Scientist: The target is a bacterial DUF4327 domain-containing protein: MNQQVIHPLARLQRQVRSLVERKLLKPSDSIWKIALLYGDDWAFLKQELLDYEFTMQDPVSELLLVERWDDEE

The starting nanobody, numbered sequentially along its chain, is: QVQLQESGGGLVQAGGSLRLSCAASGHTDSIFAIGWFRQAPGKEREFVGAISLIDGDLSYADSVKDRFTISRDNAKNTVYLEMNNLKPEDTAVYYCAARLLLSIDYSPPEKYDYWGQGTQVTVSS

Co-folded model of the target and the binder:
Amino acid sequence: MNQQVIHPLARLQRQVRSLVERKLLKPSDSIWKIALLYGDDWAFLKQELLDYEFTMQDPVSELLLVERWDDEE
Amino acid sequence: QVQLQESGGGLVQAGGSLRLSCAASGHTDSIFAIGWFRQAPGKEREFVGAISLIDGDLSYADSVKDRFTISRDNAKNTVYLEMNNLKPEDTAVYYCAARLLLSIDYSPPEKYDYWGQGTQVTVSS
Repeated sequence: MNQQVIHPLARLQRQVRSLVERKLLKPSDSIWKIALLYGDDWAFLKQELLDYEFTMQDPVSELLLVERWDDEE
Repeated sequence: QVQLQESGGGLVQAGGSLRLSCAASGHTDSIFAIGWFRQAPGKEREFVGAISLIDGDLSYADSVKDRFTISRDNAKNTVYLEMNNLKPEDTAVYYCAARLLLSIDYSPPEKYDYWGQGTQVTVSS
């Protein structure tokens, strides 16, 4: 089965969902709290989130509600 | 502390198969991903593939994606690299590596914090 190209924010969302399921994050935590878990990747991911009109103060639960990540946004 | 040990390397004829194992010990709950790399004499270390231990996501280098499969056995803290249809150019020392942070791209070797000693795979024609 061939590897698919997946939107970076879809990968982030899947990982954050797993962290919430494992009780390592709360849905009410702000997006800012996940920065330390990504190290060098965070600068890129932060900009992607800002381009999608998230703020760092938004709760993780808002990130988890996105149904589709489009490159055009 | 994390320790990684590869096993399963050896000599195999072209077209054959091998399964490599990467056994992790120590603080294994801290591992977020396991990557496989290889290095042939005179070449740079090359990404082969990786598995995220958080969500099971898999990635592979284009040169191997139709022939190699990564899987894991959580009960044994072991990740496998199943190599099929092996070619002489697959000859290399194969390393597994552990990353203790999240990433959206596991291919750069500098992202990995712990490395195994390597296991030799030799593919003869």

All structures and binding effects discussed here are computed, not measured.

What does Ser103→Lys do in the binder's CDR3?

Colleague: It is strongly disfavored by the calculation. Serine hydrogen-bonds to the target's Asp41 and, through its backbone, to Gln15. With lysine, no reliable binding pose emerges. Its charge might seem to suit Asp41, but the long side chain probably does not fit.

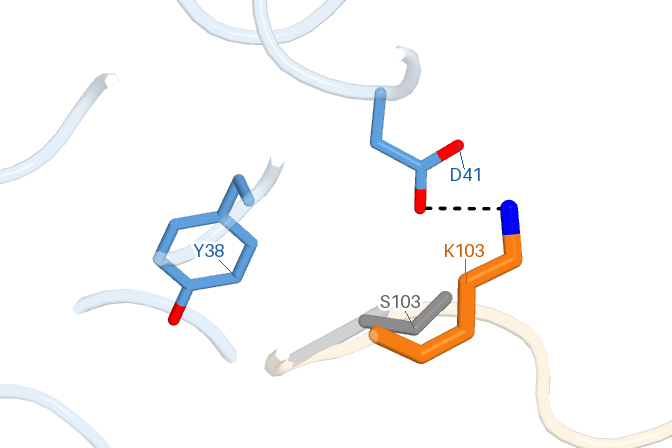
Ser103→Lys near target Tyr38 and Asp41, with the old side chain gray, the new one orange and target residues blue. Each close-up shows one of several predicted models, with close polar atoms joined by dashes; the text counts only contacts that most of the models share.

Scientist: What about Asp57→Glu in CDR2?

Colleague: Predicted affinity is essentially unchanged. Both acids form salt bridges with target Arg11 and Arg14. Elsewhere, binder Arg99 gains a salt bridge to target Asp40, while binder Ile54 loses its backbone hydrogen bond to Ser18. The starting design remains the template, the best design so far.

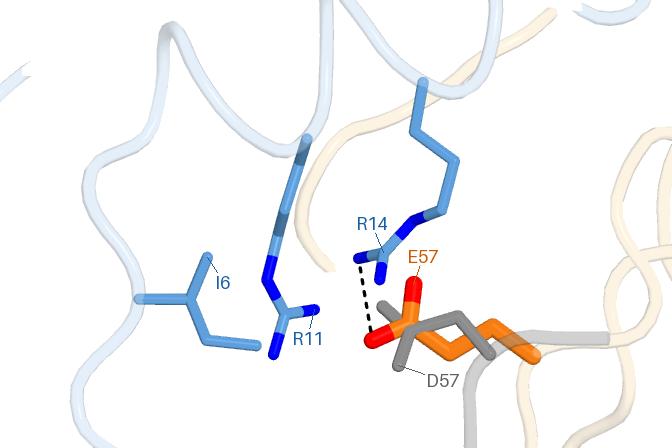
Asp57→Glu near target Ile6, Arg11 and Arg14.

Scientist: How does Ser103→Thr fare?

Colleague: This candidate is a better predicted binder and becomes the template. Threonine keeps both of serine's hydrogen bonds, and binder Tyr106 gains one to target Gln15. The added methyl group may steady the loop while leaving the hydroxyl in place.

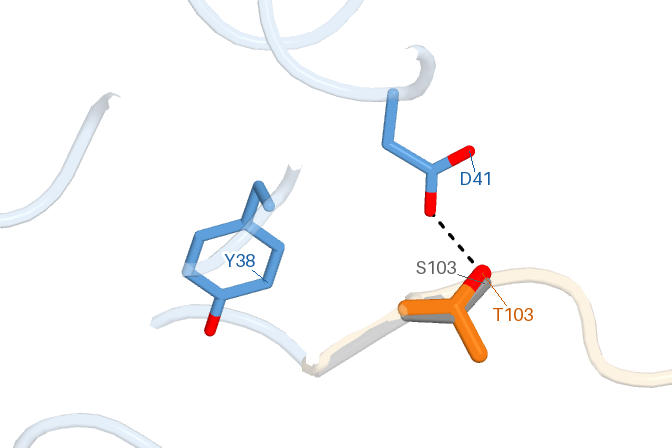
Ser103→Thr near target Tyr38 and Asp41.

Scientist: And next door, Ile104→Phe?

Colleague: That is expected to reduce affinity, so isoleucine stays. It nestles against target Arg11, Leu12, Phe44 and Leu45, with backbone hydrogen bonds to Arg11 and Asp41. Phenylalanine reaches Gln15 and Tyr38 but loses Phe44 and the Asp41 bond. Binder Thr103 and Tyr106 also let go of Gln15, suggesting that the ring displaces the loop.

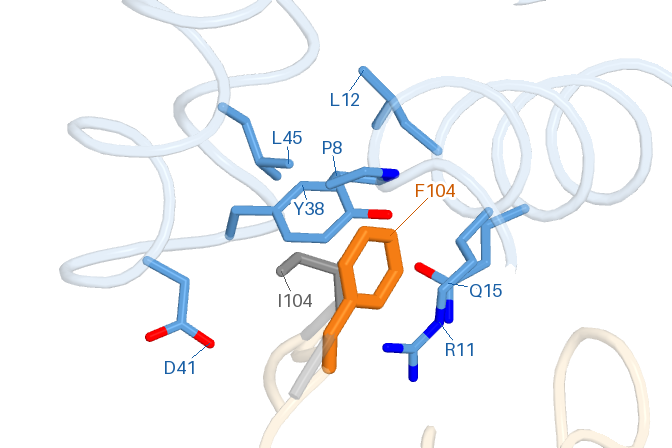
Ile104→Phe among target Pro8, Arg11, Leu12, Gln15, Tyr38, Asp41 and Leu45.

Scientist: What does Asp57→Glu do with Thr103 in place?

Colleague: Again, predicted affinity holds steady, and the template keeps aspartate. Glutamate preserves both salt bridges and adds packing against target Arg11. These flexible arginines seem to accommodate either length of acid.

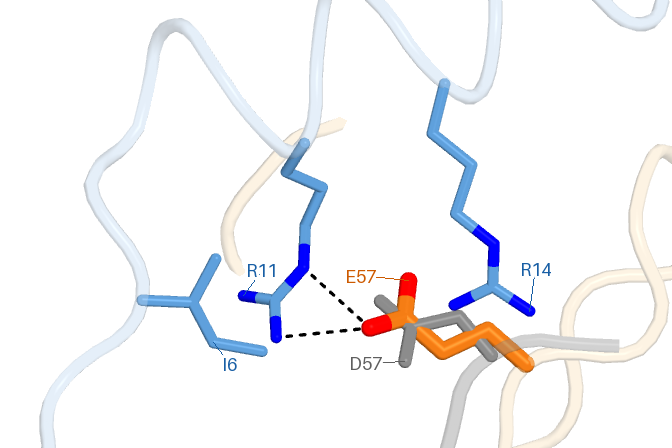
Asp57→Glu beside target Ile6, Arg11 and Arg14.

Scientist: What happens with Leu53→Ala/Leu58→Val/Thr103→Glu?

Colleague: The calculation strongly disfavors this candidate, and it is dropped. It has no dependable pose. The two CDR2 leucines only graze target Arg22 and Arg11, whereas Thr103 bonds to Gln15 and Asp41. Placing glutamate beside that aspartate could cause repulsion, but the three changes cannot be separated.

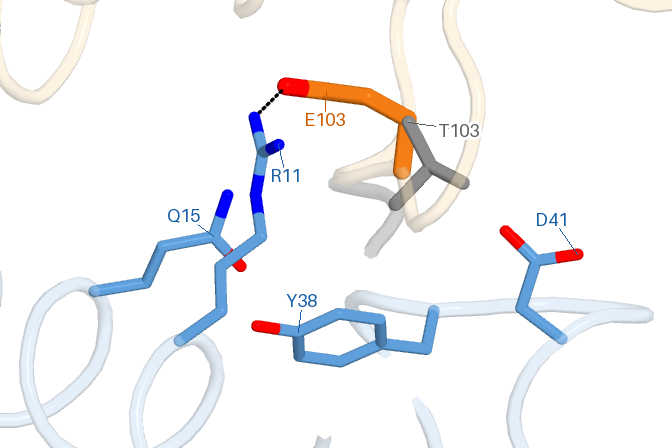
Thr103→Glu near target Arg11, Gln15, Tyr38 and Asp41.

Scientist: What about Ile54→Asn in CDR2?

Colleague: Predicted affinity increases, and Asn54 joins the template. Isoleucine hydrogen-bonds to target Ser18 and Arg22 only through its backbone. Asparagine keeps the Ser18 bond and uses its side chain to reach Arg22 and the backbone of Gln15. An amide can both donate and accept hydrogen bonds, which likely suits this polar face of the helix.

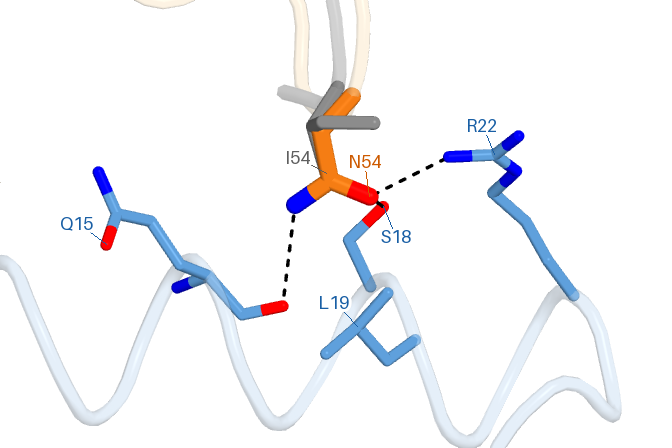
Ile54→Asn near target Gln15, Ser18, Leu19 and Arg22.

Scientist: How does Tyr106→Phe compare in CDR3?

Colleague: It is about as good a predicted binder, so the template keeps tyrosine. Removing the hydroxyl costs the hydrogen bond to target Gln15, but the ring now rests against Arg11. The two effects may offset each other.

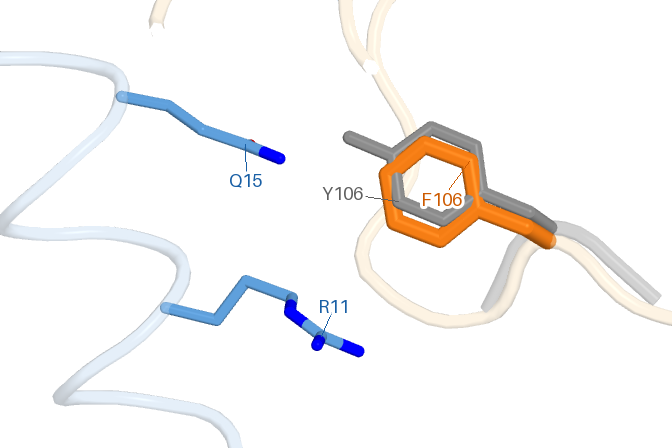
Tyr106→Phe near target Arg11 and Gln15.

Scientist: And Ile104→Trp?

Colleague: This candidate is a poorer predicted binder and is set aside. Tryptophan keeps target Phe44 and Leu45 and adds packing with Pro8 and Asp41, but gives up packing with Arg11 and Leu12, along with the backbone bond to Asp41. The pocket appears to prefer a compact, branched side chain.

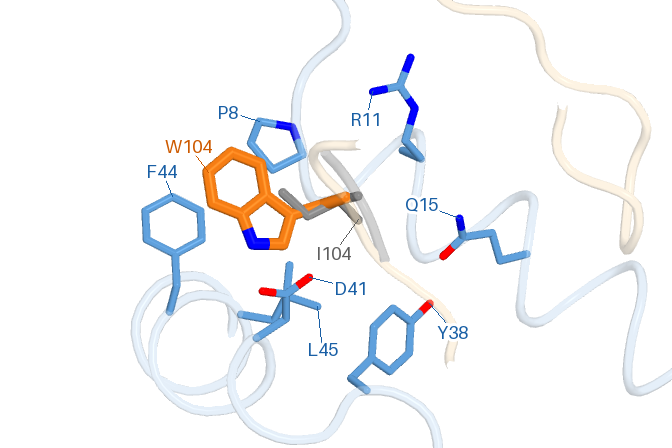
Ile104→Trp among target Pro8, Arg11, Gln15, Tyr38, Asp41, Phe44 and Leu45.

Scientist: What does Leu58→Ile do?

Colleague: The calculation shows no real preference, and leucine stays. It only brushes target Arg11, and isoleucine makes no lasting contact, so this side chain probably contributes little to the interface.

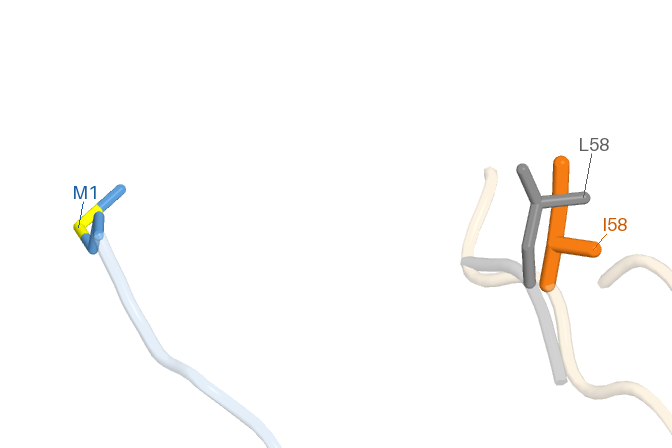
Leu58→Ile shown with target Met1.

Scientist: Back in CDR3, what about Leu102→Glu?

Colleague: Predicted affinity decreases sharply, so the template stands. Leucine lies against target Leu37 and Tyr38 and makes a backbone-to-backbone hydrogen bond with Leu37. With glutamate, the complex cannot be modelled reliably. Burying a charge against that hydrophobic patch is probably costly.

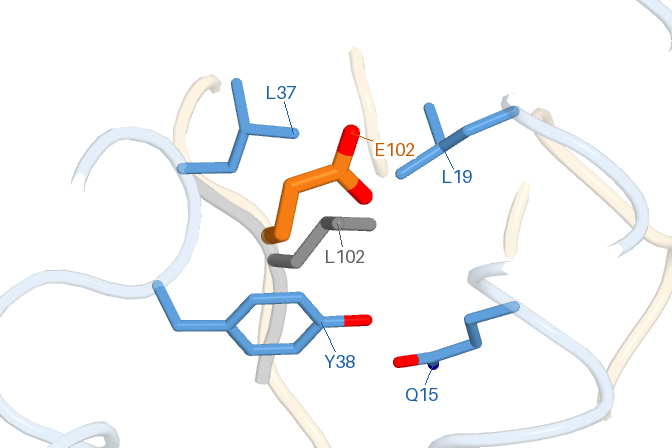
Leu102→Glu near target Gln15, Leu19, Leu37 and Tyr38.

Scientist: And the opposite charge, Leu102→Lys?

Colleague: It too is a much poorer predicted binder, and leucine is retained. Lysine touches target Leu19, Leu37 and Tyr38, but the backbone bond to Leu37 disappears. Despite a few new contacts elsewhere, binder Asn54 loses its bonds to Gln15 and Ser18, and binder Arg99 its bond to the Tyr38 backbone. The patch seems to resist either charge.

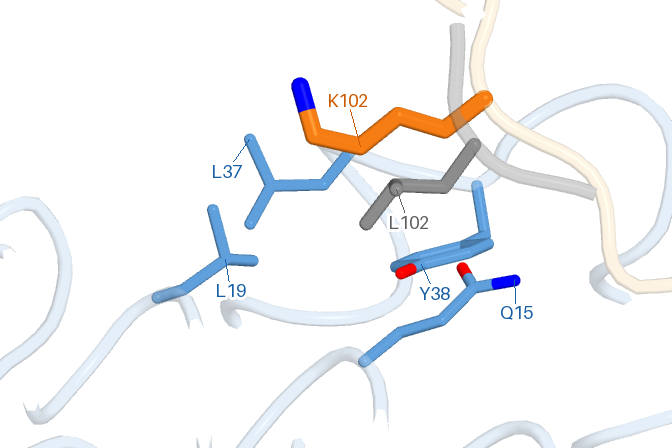
Leu102→Lys near target Gln15, Leu19, Leu37 and Tyr38.

Scientist: How does Tyr106→Asp fare?

Colleague: It is expected to reduce affinity greatly and is not kept. Tyrosine bonds to target Gln15, while the aspartate candidate finds no convincing pose. Since phenylalanine is tolerated, the likely problem is losing the ring or adding a charge, rather than losing that bond.

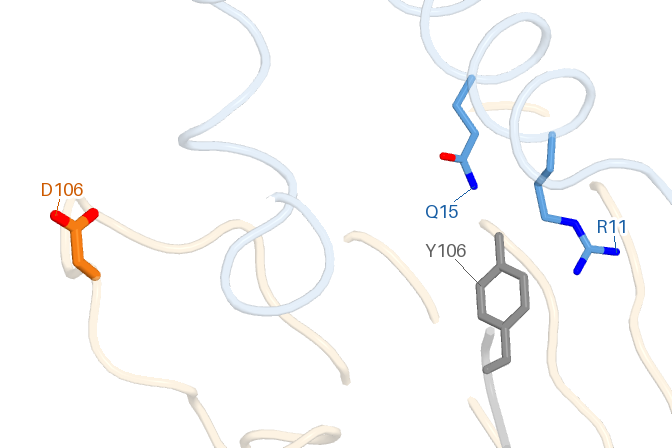
Tyr106→Asp laid onto the earlier design's pose, near target Arg11 and Gln15.

Scientist: What happens with Asp57→Glu/Asp105→Phe/Tyr106→Phe?

Colleague: The combination is expected to enhance affinity, and all three changes enter the template. Asp105 hardly touches target Asp41, whereas Phe105 lies against both Asp41 and Phe44. Glu57 packs against both arginines but keeps only the Arg11 salt bridge, and Phe106 trades the Gln15 bond for contact with Arg11. Binder Leu102, Ile104 and Lys111 also gain contacts with target Leu19, Pro8 and Asp40, respectively.

Scientist: Can any one change take the credit?

Colleague: Not with certainty. Phe105 is plausible, since it replaces an acid near another acid with a ring that packs, and the other two changes are neutral individually on earlier templates. But it is never tested alone.

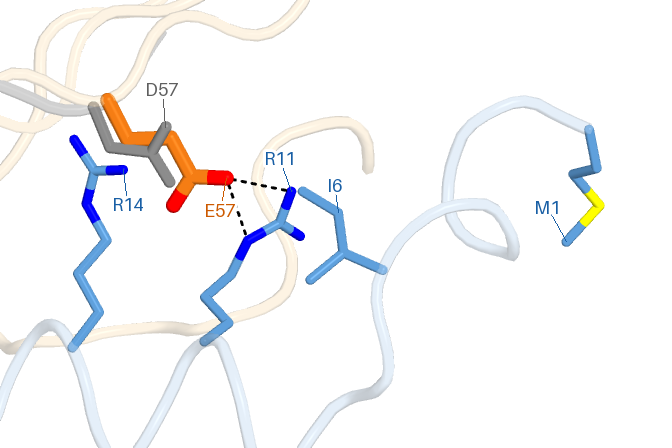
Asp57→Glu shown with target Met1, Ile6, Arg11 and Arg14.

Scientist: What does Ile104→Phe do on this template?

Colleague: Predicted affinity decreases substantially, so isoleucine remains. Phenylalanine keeps all of isoleucine's contacts and adds target Gln15 and Tyr38. In CDR2, however, Asn54 loses its bond to target Ser18 and Glu57 stops packing against the arginines. The bulkier ring may shift the whole binder, so extra local contacts need not mean a better fit.

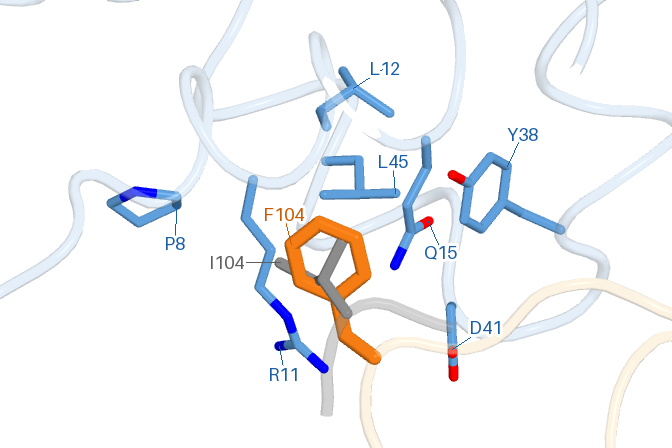
Ile104→Phe among target Pro8, Arg11, Leu12, Gln15, Tyr38, Asp41 and Leu45.

Scientist: And Glu57→Val?

Colleague: Valine is disfavored by the calculation, and glutamate stays. Valine still touches target Arg14 but loses both the packing and the salt bridge with Arg11. Binder Asp55 also loses a backbone bond to Arg14, and Phe106 its contact with Arg11. Negative charge seems to matter more here than exact length.

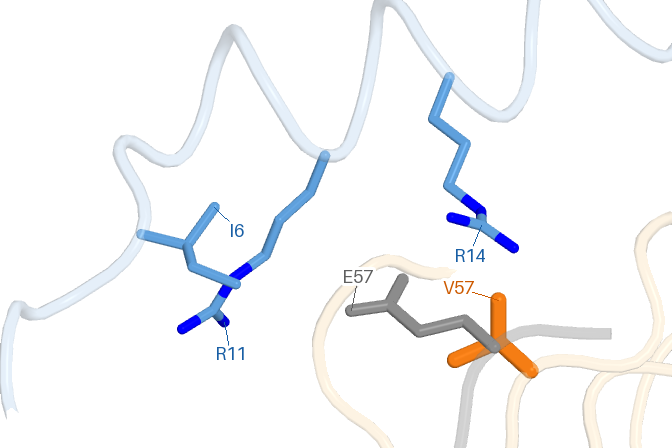
Glu57→Val near target Ile6, Arg11 and Arg14.

Scientist: What about Leu101→Gln/Ile104→Gln/Phe105→Lys?

Colleague: This is a far poorer predicted binder and is discarded. In the template, Leu101 covers target Leu37, Ile104 fills its pocket, and Phe105 meets Asp41 and Phe44. With all three polar or charged, no trustworthy pose remains. Lost hydrophobic packing is the likely cause, though each change's share is unknown.

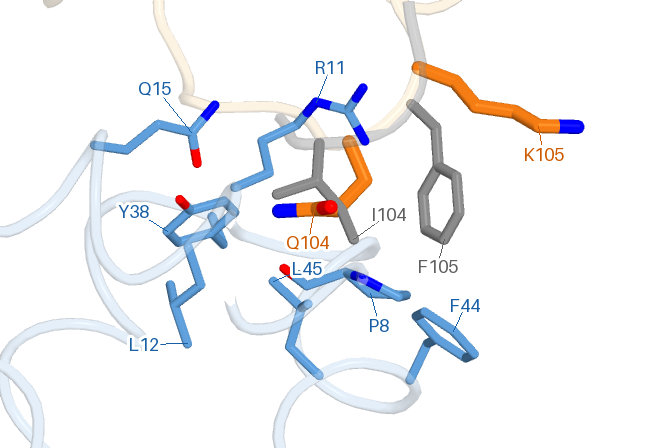
Ile104→Gln/Phe105→Lys near target Pro8, Arg11, Leu12, Gln15, Tyr38, Phe44 and Leu45.

Scientist: How does Thr103→Asn fare?

Colleague: The change is expected to reduce affinity markedly, so threonine stays. Asparagine keeps the backbone bond to target Gln15 but loses the hydrogen bond to Asp41. Binder Ile104 loses its own bond to Asp41, and binder Arg99 switches from Asp40 to Asp41. A small hydroxyl side chain appears to position this loop best.

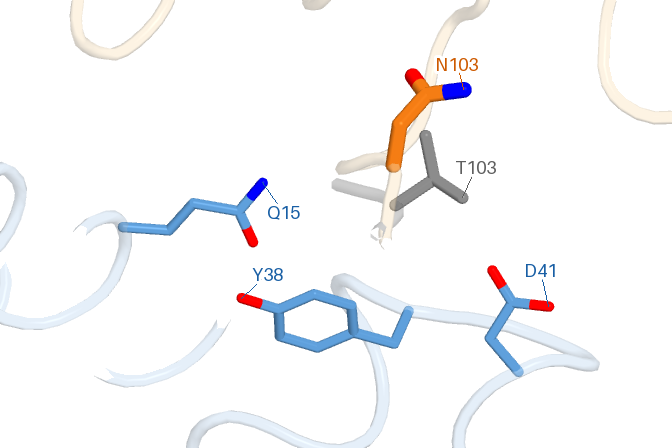
Thr103→Asn near target Gln15, Tyr38 and Asp41.

Scientist: Which design comes out best overall?

Colleague: The one carrying Ile54→Asn/Asp57→Glu/Ser103→Thr/Asp105→Phe/Tyr106→Phe. It is a much better predicted binder than the starting design, with a confidently modelled interface.

Its sequence is: QVQLQESGGGLVQAGGSLRLSCAASGHTDSIFAIGWFRQAPGKEREFVGAISLNDGELSYADSVKDRFTISRDNAKNTVYLEMNNLKPEDTAVYYCAARLLLTIFFSPPEKYDYWGQGTQVTVSS

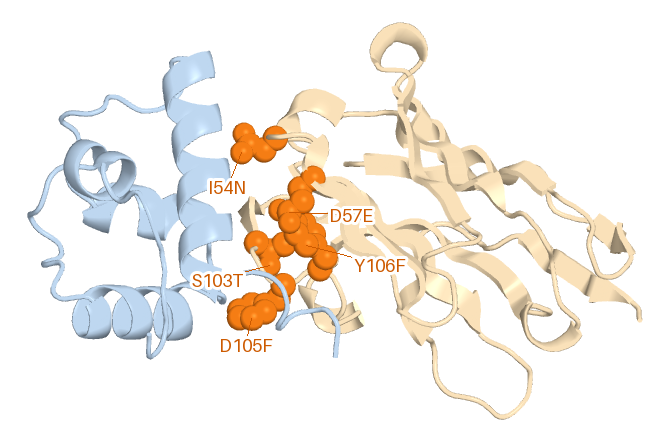
The final complex, with the target pale blue, the binder pale orange and side chains that differ from the start as orange spheres.

Scientist: So what does this target want from a binder?

Colleague: The predictions favor a hydrophobic CDR3 held in place by hydrogen bonds. Binder Leu101 and Leu102 cover the patch around target Leu37, and Ile104 fits among Pro8, Arg11, Leu12, Phe44 and Leu45. Between them, position 103 needs a small hydroxyl side chain, preferably threonine, for target Asp41. An aromatic ring suits 106, and probably 105, though that evidence comes only from combined changes.

Around this core, they favor Asn54 for target Gln15, Ser18 and Arg22, and an acid at 57 alongside Asp55 for Arg11 and Arg14. Binder Arg99 and Lys111 pair with the target's acidic Asp40 and Asp41 region, though neither is varied. The changes to avoid are either charge at 102, larger side chains at 103, aromatic bulk at 104, aspartate at 106 and removal of the acid at 57.